# Side-chain replacements in a minibinder against ribonuclease VapC

The target is an archaeal ribonuclease VapC, and the binder is a helical protein of 94 residues. All structures and binding effects described here are predicted by computation; none has been measured.

Target sequence: MRVYVDVNVIYYHLTDNPEFSDRATDLLEEHYGSMITSSLTVWQLYILLRRLNRKGTFNLMEILPELGIRVVPLTPEILMEAERIEKLDFDDAIHYATMRKHGVKKILSNDGDFDKIEEIERVF

Starting binder: NRYAGLSPAGRRRAIAQERRNAALMLRFVRTLVRLSKGHLLTTREFADLMREKDRLAAVLKANPETRGRAREAERLFAPEIDYYAAIHEAKARQ

Computed backbone of the complex, before any changes:
């Protein structure tokens, strides 16, 4: 069964976050090779990681497959669908629209805002 | 079905092996990423992570199921890690 992985889980793992890294790593471990995420997630991850290293890149499109994560496209159709999702801010709406396009109902995320969506199973 | 032809016990062993392989790869990639940003590390932290990287690499390369992925991940980060290894080596001599 495929699951969707949110930016915060990837970020906690990669930065070895003192509070959340163990939980994030356990989730990635459990779902290794069955995870998808959005191209938006890659952008969000770049923003977060640049605060750690302003001079370089992280080669995220090469790193994420090594973590067992497949990146799927952010399309105009997904953006249009996201605009109709009023319960979530736009970034989260894009993630949810991406999940629906790919038939994925489970998200690995520390963001409680996804709990507003009844069909989503959020795990953290 | 990647478990076809396995007994229930054989399936449990295969799943456990896959989980161990994933755990090792996730820790290895994280270690490589942290080393590739070696300016964020003290010289002692860098040395500790280099030892952890070498330990994980040895385990992963000894395993046919993970050695290809481990080599690929190393190649991705080698230029940055080599660069910061030289920087931290120079700092240690001062």
């Amino acid at each position: 069964m495929r699951v969707y992985v949110d930016v915060n889980v990837i970020y906690y793992h990669l930065t070895d976050n003192p509070e959340f890294s163990d939980r994030a790593t356990d989730l990635l471990e459990e779902h290794y090779g069955s995870m998808i995420t959005s191209s938006l997630t890659v952008w969000q991850l770049y923003i977060l990681l640049r605060r750690l290293n302003r001079k370089g890149t992280f080669n995220l499109m090469e790193i994420l497959p090594e973590l067992g994560i497949r990146v799927v496209p952010l399309t105009p159709e997904i953006l249009m669908e996201a605009e109709r999702i009023e319960k979530l801010d736009f970034d989260d709406a894009i993630h949810y629209a991406t999940m629906r396009k790919h038939g994925v109902k489970k998200i690995l995320s520390n963001d409680g805002d996804f709990d507003k969506i009844e069909e989503i199973e959020r795990v953290f | 079905n990647r478990y076809a032809g396995l007994s229930p016990a054989g399936r449990r062993r295969a799943i456990a092996q896959e989980r161990r392989n994933a755990a090792l790869m996730l820790r290895f990639v994280r270690t490589l990423v942290r080393l590739s940003k070696g300016h964020l590390l003290t010289t002692r932290e860098f040395a500790d992570l280099m030892r952890e990287k070498d330990r994980l690499a040895a385990v992963l390369k000894a395993n046919p199921e993970t050695r290809g992925r481990a080599r690929e991940a190393e190649r991705l980060f080698a230029p940055e890690i080599d660069y910061y290894a030289a920087i931290h080596e120079a700092k240690a001599r001062q």

The binder presents two helices. On helix 1, Leu26 sits among the target's His13, Leu28, Glu29, Tyr32 and Leu67, while Arg30 and Arg34 pair with its Asp16. The following loop meets target Leu52, Asn53 and Phe58, and helix 3 lies along target Glu62, Ile63 and Glu66. Each mutant is made from and compared with the template, the best design up to that point.

## R19H/R30Q

On helix 1, Arg19 forms a salt bridge with target Glu29. Arg30 pairs with target Asp16, hydrogen-bonds to Ser21 and Thr25, and lies against His13 and Leu14. For R19H/R30Q, the predicted verdict on binding is unfavorable. No reliable docking emerges. Losing two salt bridges is a plausible cause, but the replacements cannot be judged separately.

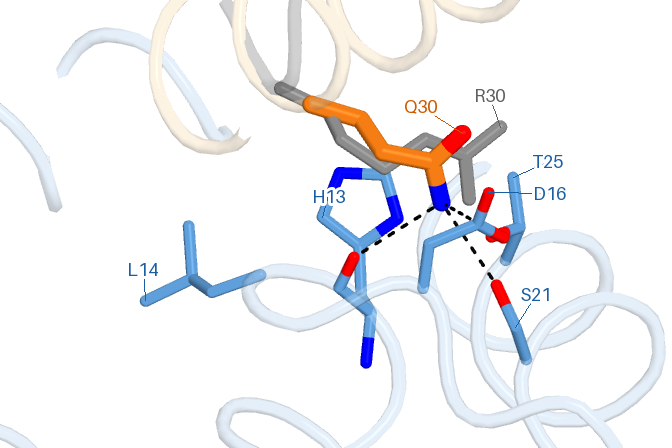
R30Q beside target His13, Leu14, Asp16, Ser21 and Thr25, with the old side chain gray, the new one orange and target residues blue. The close-ups each come from a single predicted structure, whose polar contacts are dashed; the text follows the consensus of the predictions, so the two can differ.

## L26V/R30Y

Leu26 and Arg30 lie one helical turn apart, and both touch target His13. The L26V/R30Y mutant is predicted to bind far worse, and its placement is uncertain. Valine probably underfills the leucine's site, while tyrosine cannot supply arginine's charge.

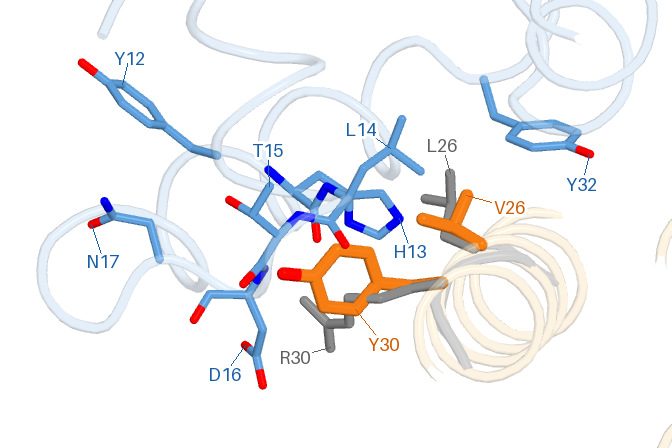
L26V/R30Y superimposed on the template's pose, near target His13, Leu14, Asp16 and Tyr32.

## E72R

Glu72, on helix 3, lies close to target Glu66. It would seem that E72R leaves computed affinity much higher. Arg72 forms a salt bridge with Glu66, so the likely reason is that repulsion becomes attraction. Binder Met25 and Val29 also gain contacts with target Glu66 and Ile63, respectively, while Arg19 loses its partners. This mutant becomes the template.

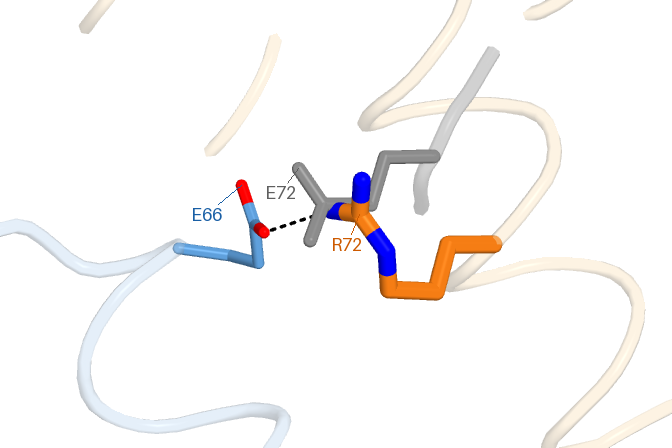
E72R beside target Glu66.

## L26F

Leu26 occupies the largely hydrophobic site around target Leu28, Tyr32 and Leu67, with a backbone hydrogen bond to target His13. In this binder, L26F sharply reduces predicted binding. Phenylalanine keeps the same partners, and binder Leu76 reaches target Ile63, but the new Met25 and Val29 contacts disappear. The larger ring may shift how the helix seats.

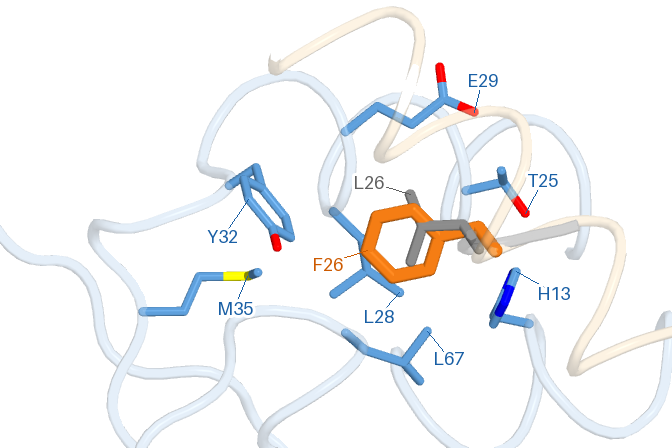
L26F among target His13, Leu28, Glu29, Tyr32 and Leu67.

## L26F/R27K

The same replacement is paired with one at neighboring Arg27, which only grazes target His13. L26F/R27K leaves a much weaker binder in the model. The shifts seen with L26F recur, the backbone bond to His13 is lost, and Arg30 leaves target Leu14. Lys27 has no lasting partner. L26F alone could account for the decline.

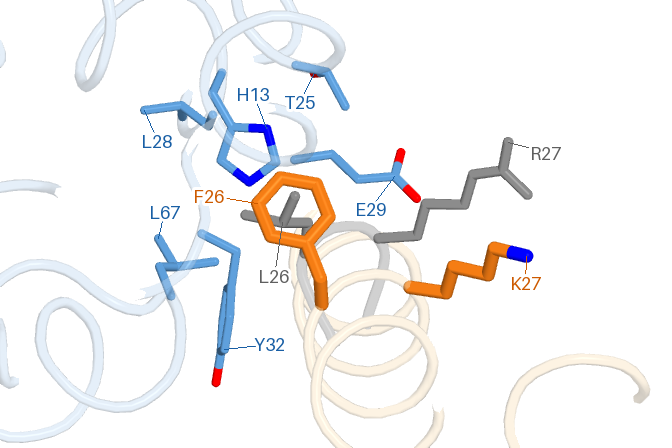
L26F/R27K near target His13, Leu28, Tyr32 and Leu67.

## K91R

Lys91, late in helix 3, makes no persistent contact with the target. For K91R, the computed verdict on binding is neutral. Arginine finds no partner either, as befits a conservative change away from the interface. The template keeps lysine.

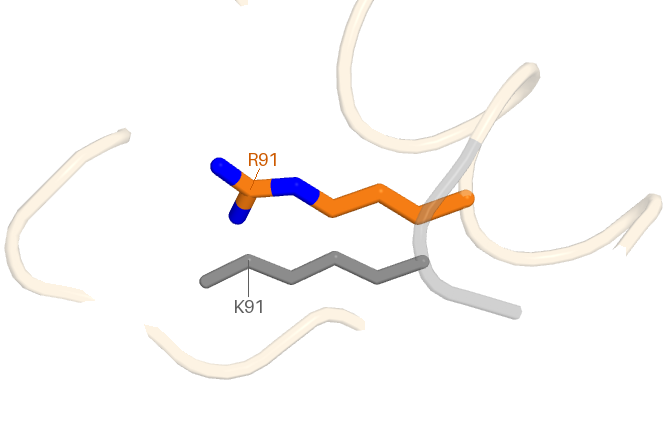
K91R, with no target residue close enough to be drawn.

## F77P

Phe77, on helix 3, rests against target Ile63. The F77P mutant is expected to bind worse. Proline merely brushes target Thr57 and Phe58, and although binder Val33 gains contact with Phe58, Met25 leaves target Glu66. The replacement probably removes useful hydrophobic surface and may distort the helix.

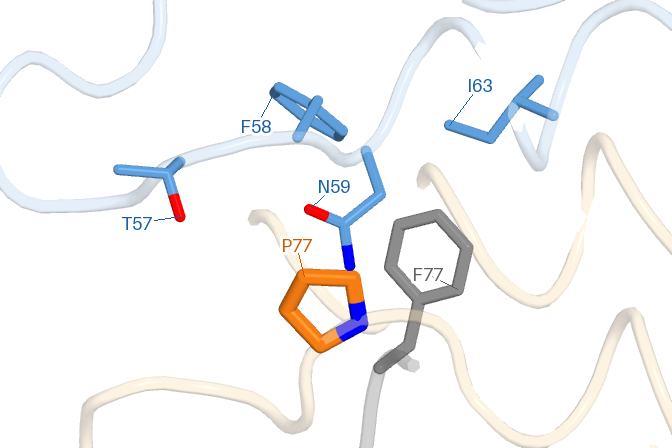
F77P near target Thr57, Phe58, Asn59 and Ile63.

## R30L/Y83Q

Arg30 holds the polar network around target Asp16, whereas Tyr83, on helix 3, has no stable target contact. R30L/Y83Q appears to leave modelled affinity far lower. Leu30 only skims target His13 and Leu14, Gln83 remains unengaged, and binder Met25, Leu26 and Val29 each lose an interaction. Loss of the arginine network is the likelier cause, though Y83Q may contribute.

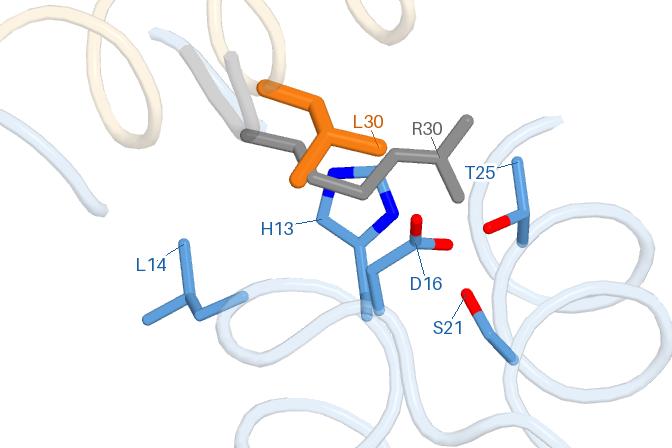
R30L beside target His13, Leu14, Asp16, Ser21 and Thr25.

## Y83F

Here Tyr83, which lacks a regular target partner, loses only its hydroxyl. In this binder, Y83F reduces predicted binding. Phe83 also stays unengaged, and binder Val29 slips off target Ile63. The contacts offer no clear explanation.

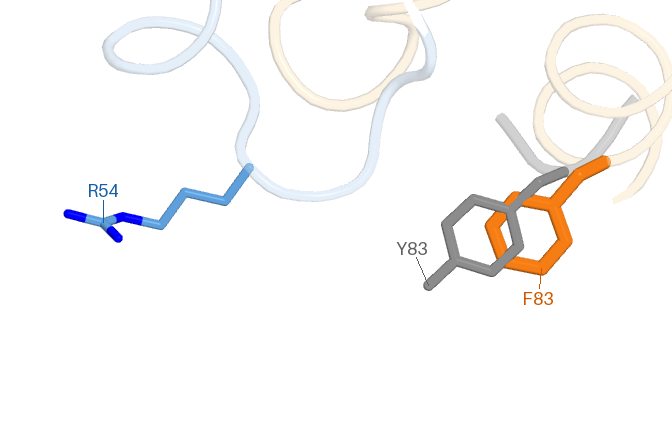
Y83F with target Arg54.

## R69N

Arg69, on helix 3, hydrogen-bonds to target Tyr32 and forms a salt bridge with Glu66. R69N yields a far weaker predicted binder. Asparagine hydrogen-bonds to Glu66 but loses both the charge pairing and the Tyr32 bond, suggesting that this position needs length and positive charge.

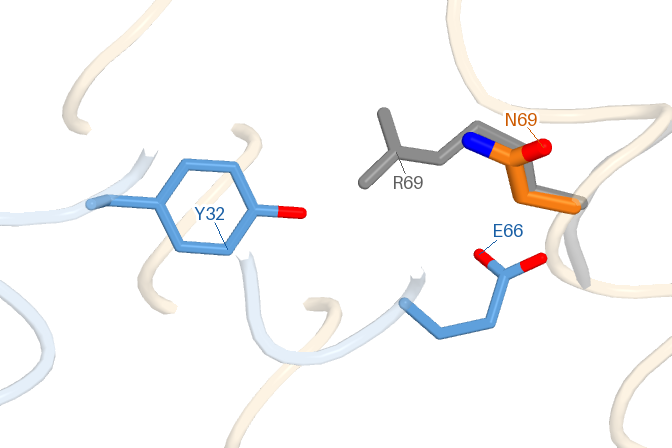
R69N with target Tyr32 and Glu66.

## R72P

The template's Arg72 also pairs with target Glu66. For R72P, the predicted verdict on binding is strongly unfavorable. Proline has no lasting target contact, and binder Val29, Arg30 and Lys37 lose some packing. Disruption of helix 3 probably compounds the missing salt bridge.

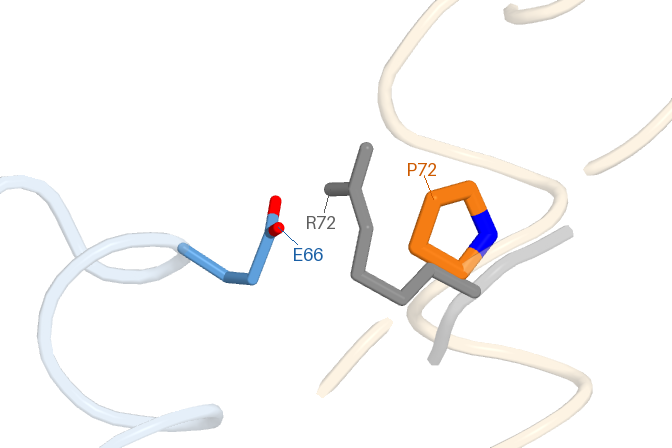
R72P beside target Glu66.

## M25N/L26Q

On helix 1, Met25 leans on target Glu66, and Leu26 fills the site beside target Tyr32 and Leu67. The M25N/L26Q mutant is computed to bind far worse, with no dependable bound arrangement. Polar amides are presumably poor substitutes for nonpolar packing, though their separate effects are unknown.

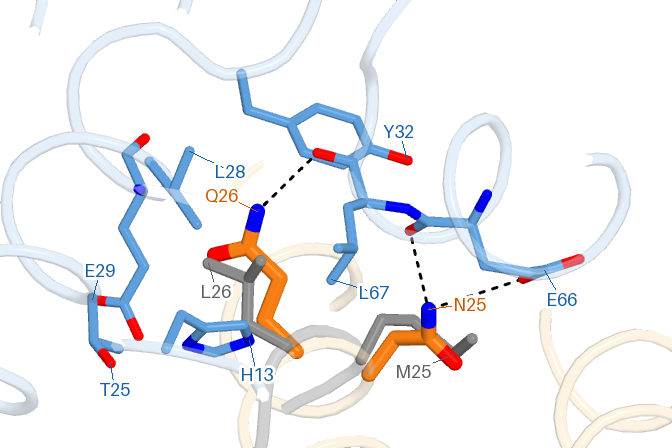
M25N/L26Q near target His13, Leu28, Tyr32, Glu66 and Leu67.

## R27D/A73L

Arg27 lightly touches target His13, while Ala73, on helix 3, has no regular partner. It would seem that R27D/A73L leaves predicted affinity much higher. Leu73 now lies against target Glu66, Asp27 makes no lasting contact, and binder Val29 and Leu76 lose contact with target Ile63 and Glu62, respectively. Leucine may fill space that alanine leaves empty, but neither replacement is tested alone. Both enter the template.

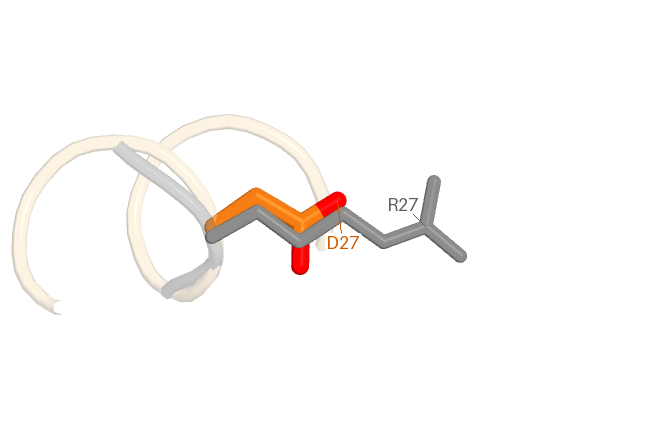
R27D, with no target residue close enough to be drawn.

## K37L

In the template, Lys37 touches target Leu52 from the loop after helix 1. In this binder, K37L boosts modelled binding. Leucine contacts target Leu52, Asn53 and Phe58, binder Ser36 gains a backbone hydrogen bond to Asn53, and the Val29 and Leu76 contacts return. A branched, uncharged side chain probably suits this partly hydrophobic patch. K37L is carried forward.

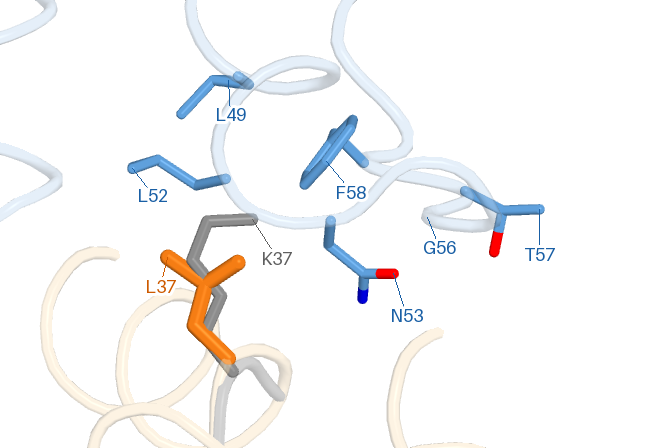
K37L near target Leu49, Leu52, Asn53 and Phe58.

## E80M

Glu80, on helix 3, hydrogen-bonds to the backbone of target Thr57. E80M leaves about as good a binder in the model. Methionine gives up that bond and only grazes target Asn53 and Thr57, suggesting that the bond adds little overall. The template keeps glutamate.

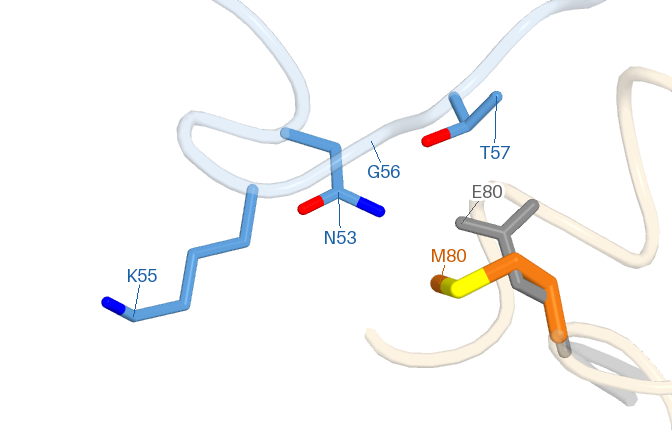
E80M near target Asn53, Lys55, Gly56 and Thr57.

## R30Y/V33E

Arg30 pairs with target Asp16, and both it and Val33, a turn further along helix 1, touch target Leu14. For R30Y/V33E, the computed verdict on binding is strongly unfavorable. The mutant cannot be placed with confidence. It probably loses the arginine network while putting a negative charge against nonpolar surface.

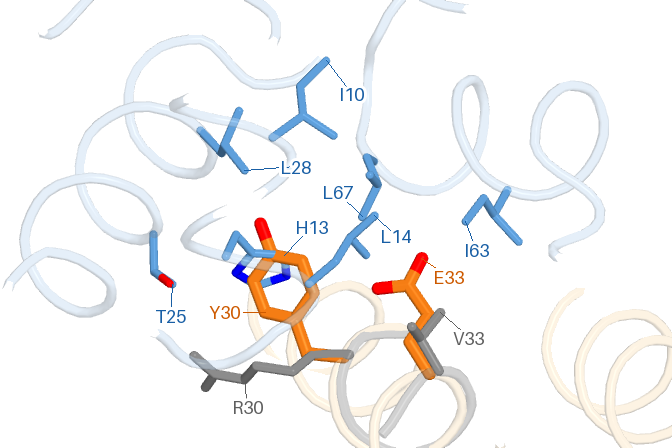
R30Y/V33E superimposed on the template's pose, near target His13, Leu14, Ile63 and Leu67.

## The resulting design and the target's preferences

The best design carries R27D/K37L/E72R/A73L. Its interface is modelled with confidence, and it is predicted to bind far better than the start.

Final binder: NRYAGLSPAGRRRAIAQERRNAALMLDFVRTLVRLSLGHLLTTREFADLMREKDRLAAVLKANPETRGRARRLERLFAPEIDYYAAIHEAKARQ

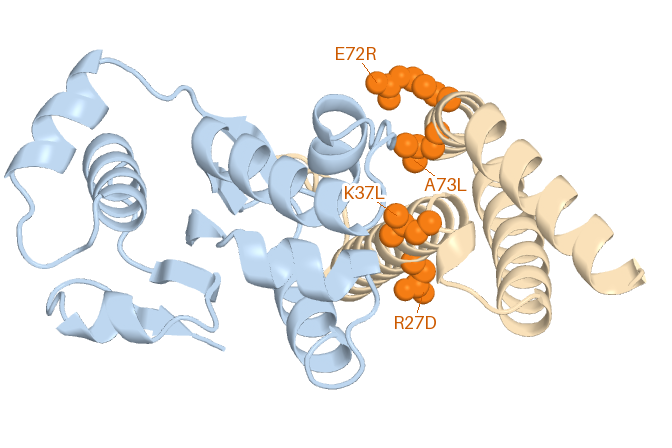
The final complex, with the target pale blue, the binder pale orange and side chains that differ from the start as orange spheres.

On helix 1, the predictions favor leucine at position 26, facing target Leu28, Tyr32 and Leu67. They also favor arginine at 30, facing target Asp16, Ser21 and Thr25: every mutant lacking it fares worse, though each carries a second replacement. In the loop, leucine at 37 suits target Leu52 and Phe58.

On helix 3, the predictions favor long, positive side chains at 69 and 72 around target Glu66, and phenylalanine over proline at 77, against target Ile63. Leucine at 73 is favored in combination with Asp27. Positions 80 and 91 tolerate the replacements tried, while Tyr83 is best retained for reasons that remain unclear.

The models argue against negative charge beside target Glu66, proline in the contacting part of helix 3, and an aromatic ring at 26. Less directly, they also disfavor polar side chains at the packing positions 25, 26 and 33.